# A nanobody against a secreted Nonomuraea protein

Let's begin with a phenylalanine. It sits in a loop of our target, a secreted protein from Nonomuraea, and the starting nanobody surrounds it with side chains from its framework and its binding loops, the CDRs. Every structure and every effect on binding here is a computed estimate, untested by experiment.

The target: MQTTWRRIQAGAAAVGAAAAITFGVPAEAQAAVGWLHFSGHDSVLDPPKGCHRMWAPEMTVVNNTDATVSFYGDVECFTNATAIIHSGKQGPVRKLTQSYLVWR

The starting nanobody: EVQLVESGGGLVQPGGSLRLSCAASGYTSSLEKMGWYRQAPGKGREFVAAILTGGDAWYADSVKGRFTISRDNSKNTVYLQMNSLRAEDTAVYYCAAKRPVDLDTTYWGQGTQVTVSS

In silico complex, binder last:
Amino acid sequence: MQTTWRRIQAGAAAVGAAAAITFGVPAEAQAAVGWLHFSGHDSVLDPPKGCHRMWAPEMTVVNNTDATVSFYGDVECFTNATAIIHSGKQGPVRKLTQSYLVWR
Amino acid sequence: EVQLVESGGGLVQPGGSLRLSCAASGYTSSLEKMGWYRQAPGKGREFVAAILTGGDAWYADSVKGRFTISRDNSKNTVYLQMNSLRAEDTAVYYCAAKRPVDLDTTYWGQGTQVTVSS
Repeated sequence: MQTTWRRIQAGAAAVGAAAAITFGVPAEAQAAVGWLHFSGHDSVLDPPKGCHRMWAPEMTVVNNTDATVSFYGDVECFTNATAIIHSGKQGPVRKLTQSYLVWR
Repeated sequence: EVQLVESGGGLVQPGGSLRLSCAASGYTSSLEKMGWYRQAPGKGREFVAAILTGGDAWYADSVKGRFTISRDNSKNTVYLQMNSLRAEDTAVYYCAAKRPVDLDTTYWGQGTQVTVSS
């Protein structure tokens, strides 16, 4: 499934200097650190914080990131969370997921 | 026990700008996610934008590049800067907020009217 809700869009300016120049993700957007695993779907390394689209009827999620991940039946990560999987935890998401939020 | 009050709506010409504000009051600790929905006459409520306490934000495709959401956590206030307004942006704009531990509770404001007309 193609994600059409954007990850926090990184505006990348390719700049040659090593540590003195901000590159890639805007200063207010950050990624979690670690692996997010979904049964039946590709894993995501260092997922950007914010709302991500996916389509999954039911799955088991392993959250090996340093962030909390919440799952939603809507595509905008807002009203009806169906599950919350905290950092270092795993568990079932027993309802359709159309988006998930990486936060904290 | 959380109240959300929107302001800043009004009548504006196409191409113009407005800035909406939404102040949260009451038991506002842990309102991690705040955002905006809108509802045009005869249509369902439509997502516009949301922002986390940490500043990470996301938008509906129809407003990307024109609208910017921001928040001032010290004032428990979220803002929507709306630029390049179009007639299709005409709607009542509703503020929304949610605690991370409340899976089913969303707080809504009463709405502020935005009208984009010549």

Numbering runs sequentially along each chain, without an antibody scheme. Our phenylalanine is the target's Phe78, flanked by Glu76, Cys77 and Thr79. Nearby strands supply Ile84, Leu101 and Trp103. A script chooses the mutations, and each trial is compared with the best design so far, which I'll call the parent.

## 1. Binder positions 35 and 52

We start with alanine in place of both Gly35 and Leu52. The predictions class this mutant as strongly affinity-reducing.

In the parent, Gly35 of CDR1 grazes the target's Phe78, while Leu52 of CDR2 rests on the target's Leu101 and Trp103. The variant has no reliable pose, so we have no new contacts to read. Crowding at 35 and lost packing at 52 are both plausible.

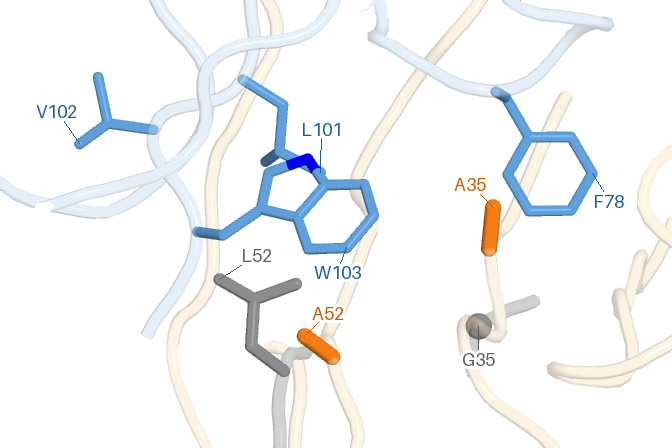
Alanines in place of Gly35 and Leu52 near target Phe78, Leu101 and Trp103, with old side chains gray, new ones orange and target residues blue. The close-ups each come from a single predicted structure, whose polar contacts are dashed; the text counts only contacts that most of the models share.

## 2. Binder positions 33 and 52

When aspartate in place of Lys33 and phenylalanine in place of Leu52 are modeled, the complex is greatly destabilized.

Lys33, in CDR1, lies against the target's Phe78 and hydrogen-bonds to its Tyr72 and the backbone of Cys77 and Phe78. Aspartate is shorter and cannot ordinarily donate such bonds, while phenylalanine may fit poorly where Leu52 sits. With no dependable pose, both explanations remain inferences.

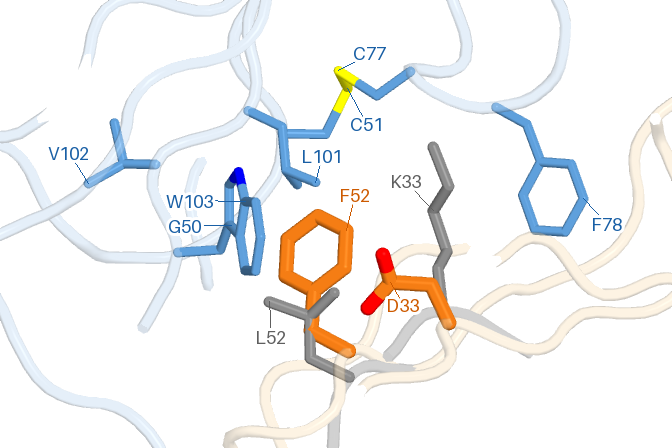
Aspartate in place of Lys33 and phenylalanine in place of Leu52, overlaid on the parent's pose near target Cys77, Phe78, Leu101 and Trp103.

## 3. Binder positions 98 and 106

With leucine in place of Lys98 and isoleucine in place of Thr106, the predicted interface is about as good as the parent's.

Both lie in CDR3. Leu98 gives up lysine's hydrogen bond to the target's Thr79 backbone but packs against Phe78 and Thr79, and Ile106 leans on Phe78, which threonine only brushed. The pose shifts, and the binder's Lys33 trades its bonds to target Tyr72 and Phe78 for one to Thr79. Gains and losses seem to cancel, and the parent stays.

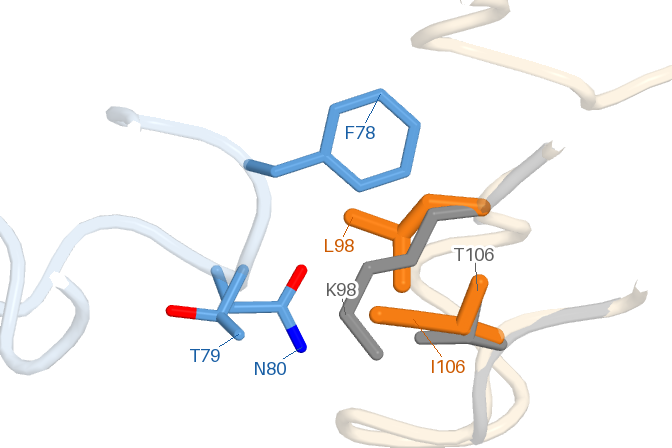
Leucine in place of Lys98 and isoleucine in place of Thr106 near target Phe78 and Thr79, with the parent overlaid on the new pose.

## 4. Binder positions 101 and 103

The variant with tryptophan in place of Val101 and methionine in place of Leu103 is predicted to gain affinity.

In CDR3, Leu103 packs only against the target's Ile84, whereas flexible methionine, in a shifted pose, lies along Ala81, Thr82, Ala83 and Ile84. Val101 has no lasting contact, and tryptophan just reaches the target's Ile84 and His86. Broader nonpolar coverage probably helps, though we cannot divide the credit. Both mutations carry forward.

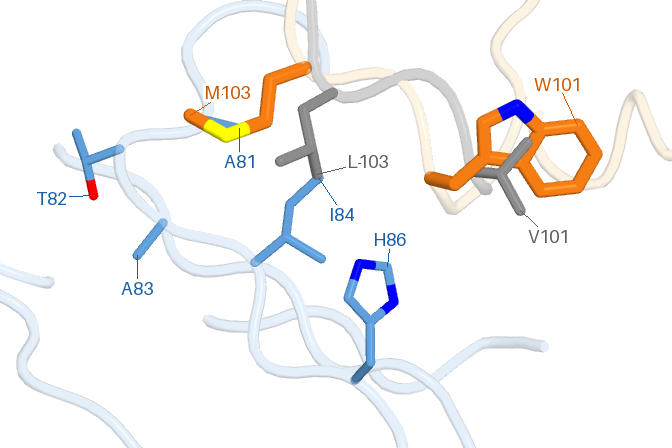
Tryptophan in place of Val101 and methionine in place of Leu103 near target Ala81 to Ile84 and His86, with the parent overlaid on the new pose.

## 5. Binder positions 102 and 103

Now take tryptophan in place of Asp102 and arginine in place of Met103. My reading of the prediction is that they weaken binding severely.

Asp102 only skims the target's Ile84, but Met103 covers the largely nonpolar stretch from Ala81 to Ile84. A charge may be unwelcome there, or tryptophan may disturb CDR3. No convincing pose emerges to tell us which.

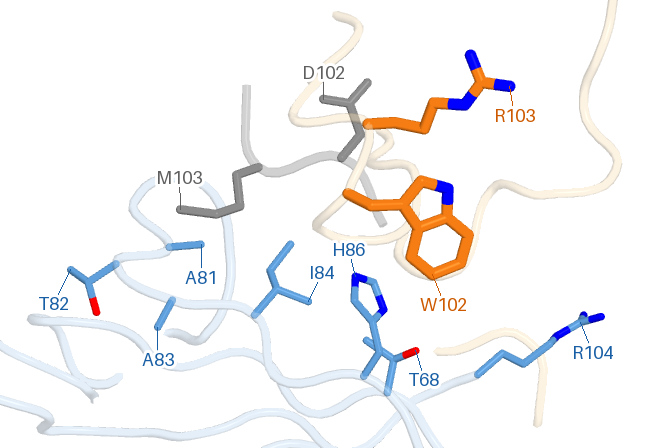
Tryptophan in place of Asp102 and arginine in place of Met103, overlaid on the parent's pose near target Ala81 to Ile84.

## 6. Binder positions 56 and 103

Next comes leucine in place of both Asp56 and Met103. This mutant is computed to be affinity-enhancing.

In CDR2, Asp56 lies against the target's Lys49 without a salt bridge. Leucine keeps that contact, presumably along lysine's hydrocarbon stem, and adds Gly50. The pose shifts, and the restored Leu103 holds the target's Ala81, Thr82 and Ile84 but lets go of Ala83. That makes Leu56 the likelier contributor, although it is not tested alone. This is our new parent.

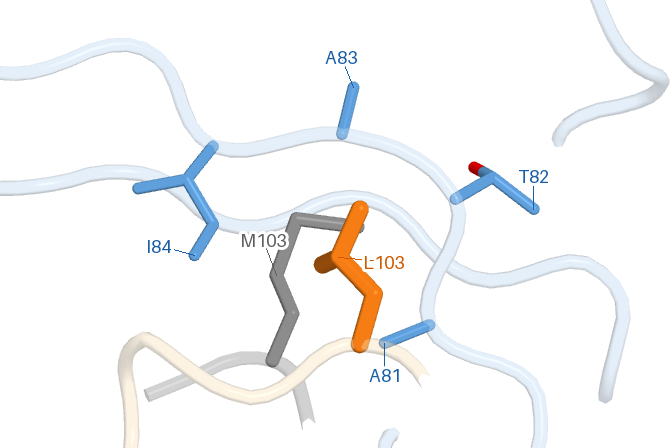
Leucine in place of Met103 beside target Ala81, Thr82, Ala83 and Ile84.

## 7. Binder positions 34 and 58

Modeling tryptophan in place of Met34 and threonine in place of Trp58 gives a much less stable complex, with no trustworthy pose.

Trp58, in CDR2, spreads over the target's Cys51, Cys77 and Leu101 and hydrogen-bonds to the Glu76 backbone. Threonine is probably too small for both jobs. Met34 hardly meets the target, but this position usually faces the nanobody's core, where tryptophan could disrupt the fold.

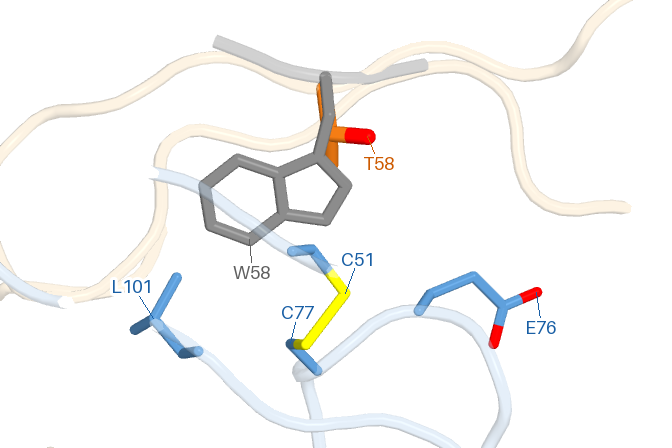
Threonine in place of Trp58 near target Cys51, Glu76, Cys77 and Leu101.

## 8. Binder positions 35 and 106

With serine in place of Gly35 and tyrosine in place of Thr106, the predicted interface falls far below the parent's.

Both original residues sit at the edge of the target's Phe78, and Thr106 also brushes Thr79. Both replacements are larger, so I suspect crowding, but the pose is too uncertain for contacts to show it.

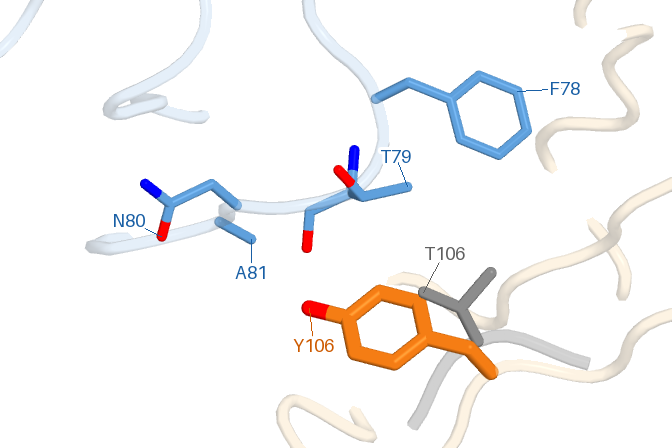
Tyrosine in place of Thr106, overlaid on the parent's pose near target Phe78 to Ala81.

## 9. Binder positions 50 and 103

The variant with valine in place of Ala50 and tyrosine in place of Leu103 is expected to lose much of its affinity.

Ala50, in CDR2, sits directly against the target's Phe78, where a branched side chain may not fit. Tyrosine's rigid ring may also follow the target's Ala81, Thr82 and Ile84 less well than leucine does. No reliable pose separates these possibilities.

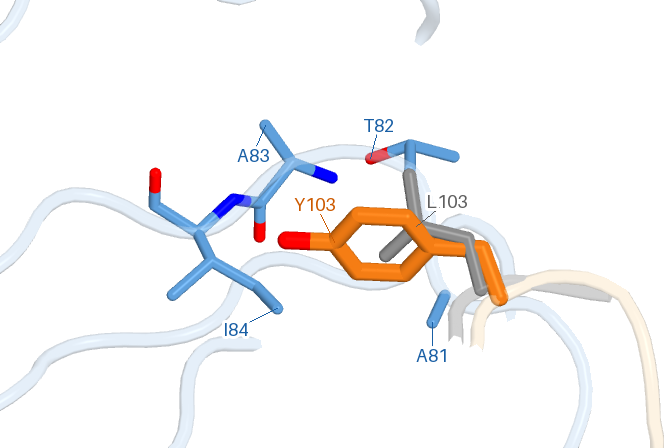
Tyrosine in place of Leu103, overlaid on the parent's pose near target Ala81 to Ile84.

## 10. Binder positions 100 and 106

Consider glycine in place of Pro100 and aspartate in place of Thr106. From the modeling, I expect them to weaken binding.

Pro100, in CDR3, rests on the target's Trp103, and Thr106 lightly touches its Phe78 and Thr79. Neither replacement keeps a steady contact. The pose shifts, and the binder's Tyr37 leaves target Thr79. Glycine may also loosen the loop.

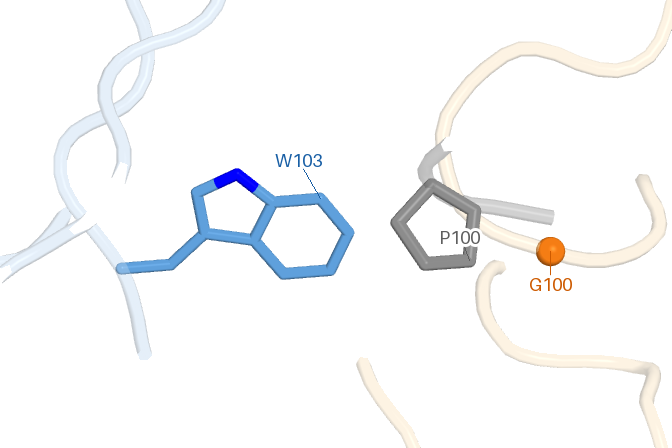
Glycine in place of Pro100 near target Trp103.

## 11. Binder positions 97 and 103

Isoleucine in place of Ala97, with phenylalanine in place of Leu103, is classed as sharply affinity-reducing in the predictions.

Position 97, in CDR3, only grazes the target's Phe78 either way. Phe103, however, leaves the target's Ala81, Thr82 and Ile84 for Asn80. In the shifted pose, the binder's Glu32 and Pro100 lose target Trp103, and new contacts elsewhere apparently fail to compensate. As with tyrosine, a ring seems ill-suited to position 103, though Ile97 may contribute.

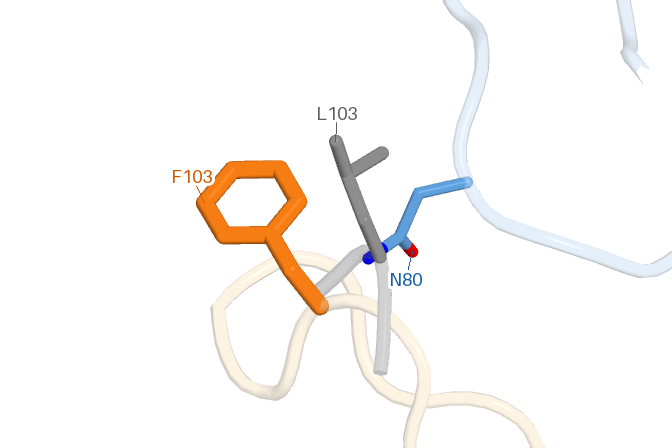
Phenylalanine in place of Leu103 beside target Asn80, with the parent overlaid on the new pose.

## 12. Binder positions 33 and 52

When we model arginine in place of Lys33 and serine in place of Leu52, the complex is heavily destabilized and has no settled pose.

Arginine keeps the charge, but its broad tip may not reproduce lysine's bonds to the target's Tyr72 and loop backbone. Serine offers little to replace leucine's packing on target Leu101. Lys33 changes only alongside Leu52 in these trials, so its own importance remains an inference.

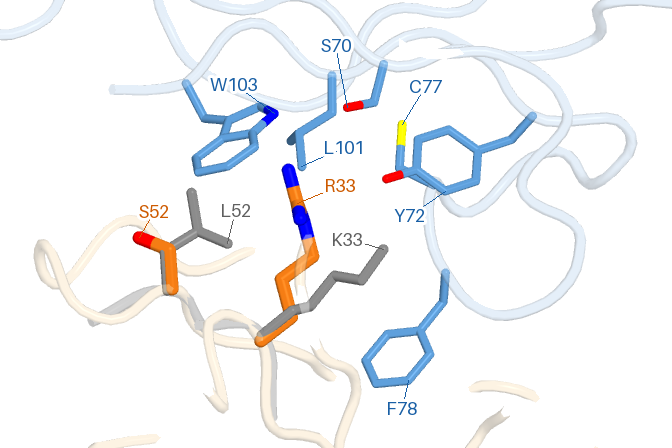
Arginine in place of Lys33 and serine in place of Leu52, overlaid on the parent's pose near target Tyr72, Phe78 and Leu101.

## 13. Binder positions 58 and 98

For phenylalanine in place of Trp58 and tyrosine in place of Lys98, the computed interface is far poorer than the parent's.

Phenylalanine is aromatic, but it is smaller than tryptophan and lacks the ring NH that could bond to the target's Glu76 backbone. Tyrosine adds bulk where Lys98 now lies against target Phe78. Either could matter, and the variant yields no credible pose.

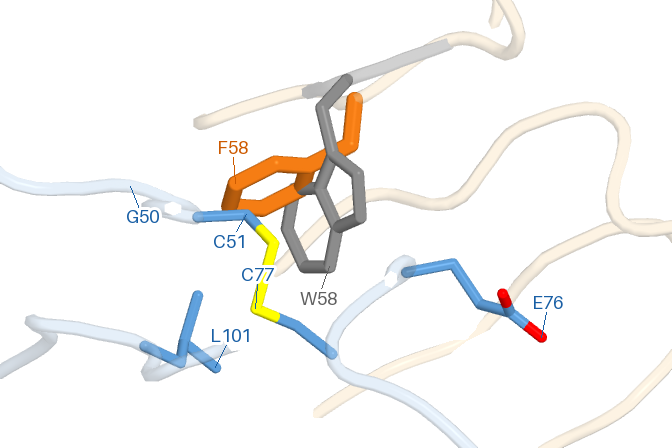
Phenylalanine in place of Trp58, overlaid on the parent's pose near target Cys51, Glu76, Cys77 and Leu101.

## 14. Binder positions 35 and 100

The variant with tyrosine in place of Gly35 and leucine in place of Pro100 suffers a large predicted loss of affinity.

Leucine might sit awkwardly where proline meets the target's Trp103, but no clear pose lets us check. Alanine, serine and tyrosine at binder position 35 all accompany large losses. Each has a partner mutation, yet together they suggest there is no spare room beside target Phe78.

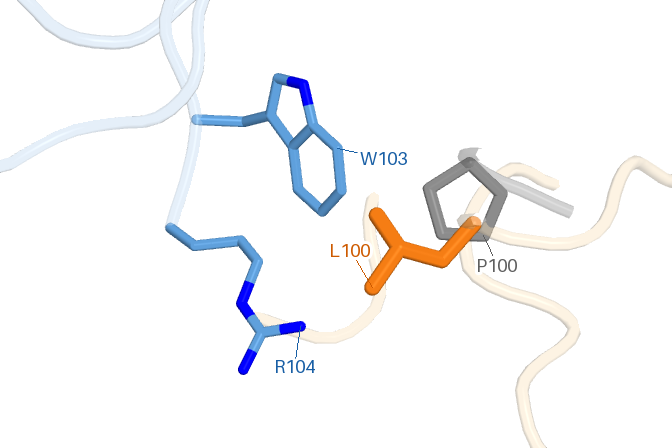
Leucine in place of Pro100, overlaid on the parent's pose near target Trp103 and Arg104.

## 15. Binder positions 100 and 106

Now we have alanine in place of Pro100 and asparagine in place of Thr106. Going by the prediction, I think they strengthen binding.

Asn106 packs against the target's Thr79 and hydrogen-bonds to its backbone, where threonine made only glancing contact. Ala100 keeps just a light touch on target Trp103, but the binder's Trp101 now settles onto the target's Ile84, His86 and Trp103. Perhaps alanine gives that neighbor room without glycine's floppiness. Both mutations carry forward.

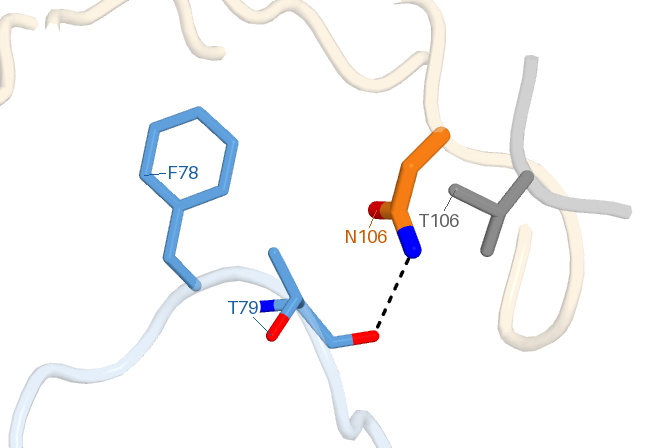
Asparagine in place of Thr106 beside target Phe78 and Thr79.

## 16. Binder positions 56 and 106

With isoleucine in place of Leu56 and leucine in place of Asn106, the mutant's predicted class is affinity-reducing.

Ile56 keeps the target's Lys49 but loses Gly50. Leu106 packs against the target's Phe78 and Thr79, yet its side chain cannot make asparagine's hydrogen bond. The binder's Glu32 also loses a salt bridge to target Arg104, and its Trp108 leaves Thr79. Extra nonpolar contact apparently does not repay these losses.

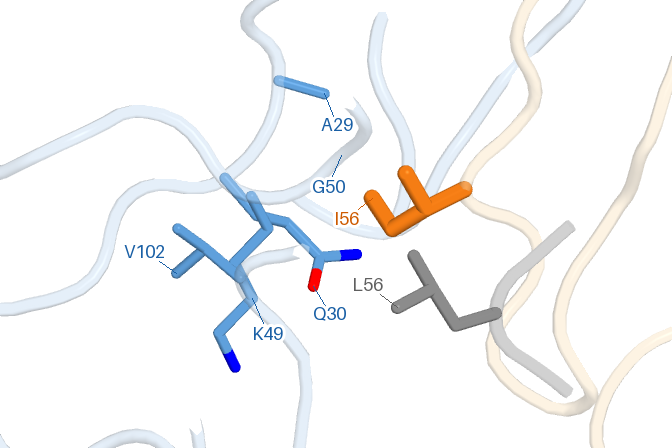
Isoleucine in place of Leu56 near target Lys49 and Gly50.

## 17. Binder positions 58 and 101

When asparagine in place of Trp58 and serine in place of Trp101 are modeled, the complex is severely destabilized.

One lost ring covers the target's Cys51, Cys77 and Leu101 in the parent, and the other its Ile84, His86 and Trp103. Small polar side chains probably cannot fill either space, though there is no firm pose to inspect.

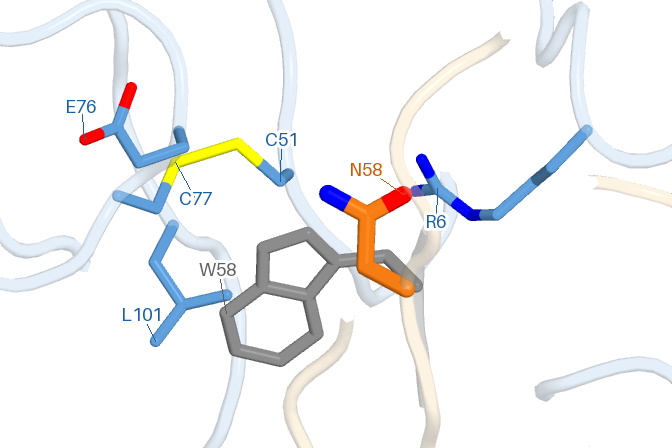
Asparagine in place of Trp58, overlaid on the parent's pose near target Cys51, Glu76, Cys77 and Leu101.

## What this target wants

The best design comes from trial 15. It carries leucine in place of Asp56, alanine in place of Pro100, tryptophan in place of Val101 and asparagine in place of Thr106. It is predicted to bind far better than the start, with a confidently modeled interface.

Its sequence: EVQLVESGGGLVQPGGSLRLSCAASGYTSSLEKMGWYRQAPGKGREFVAAILTGGLAWYADSVKGRFTISRDNSKNTVYLQMNSLRAEDTAVYYCAAKRAWDLDTNYWGQGTQVTVSS

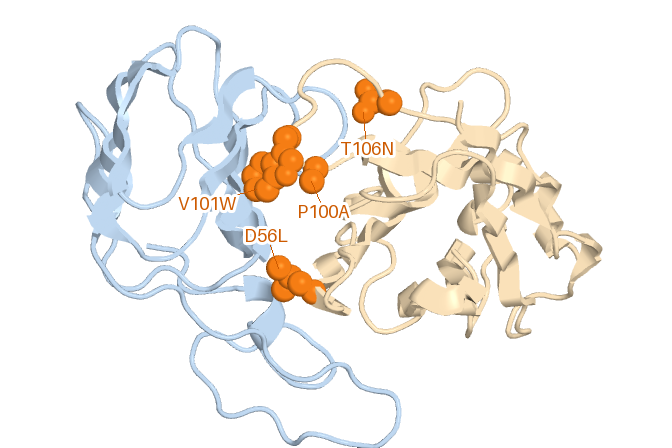
The whole final complex, with the target pale blue, the binder pale orange and side chains that differ from the start as orange spheres.

Since mutations come in pairs, single-position preferences are inferences. The predictions favor a close fit around the target's Phe78, with the binder's Gly35, Ala50 and Ala96 left small and Tyr37 alongside. They favor hydrogen bonds to that target loop from the binder's Lys33, Tyr37, Trp58 and Asn106.

On the target's strands, they favor nonpolar coverage: the binder's Leu52 on Leu101 and Trp103, its Trp58 on Cys51 and Leu101, and its Trp101, beside a small Ala100, on Ile84 and Trp103. Binder position 103 suits leucine or methionine, and position 56 suits leucine against target Lys49 and Gly50. At the edge, the binder's Glu32 pairs with target Arg104.

In the binder, the predictions argue against enlarging Gly35, replacing Lys33, Leu52 or Trp58, and putting a charge or an aromatic ring at position 103.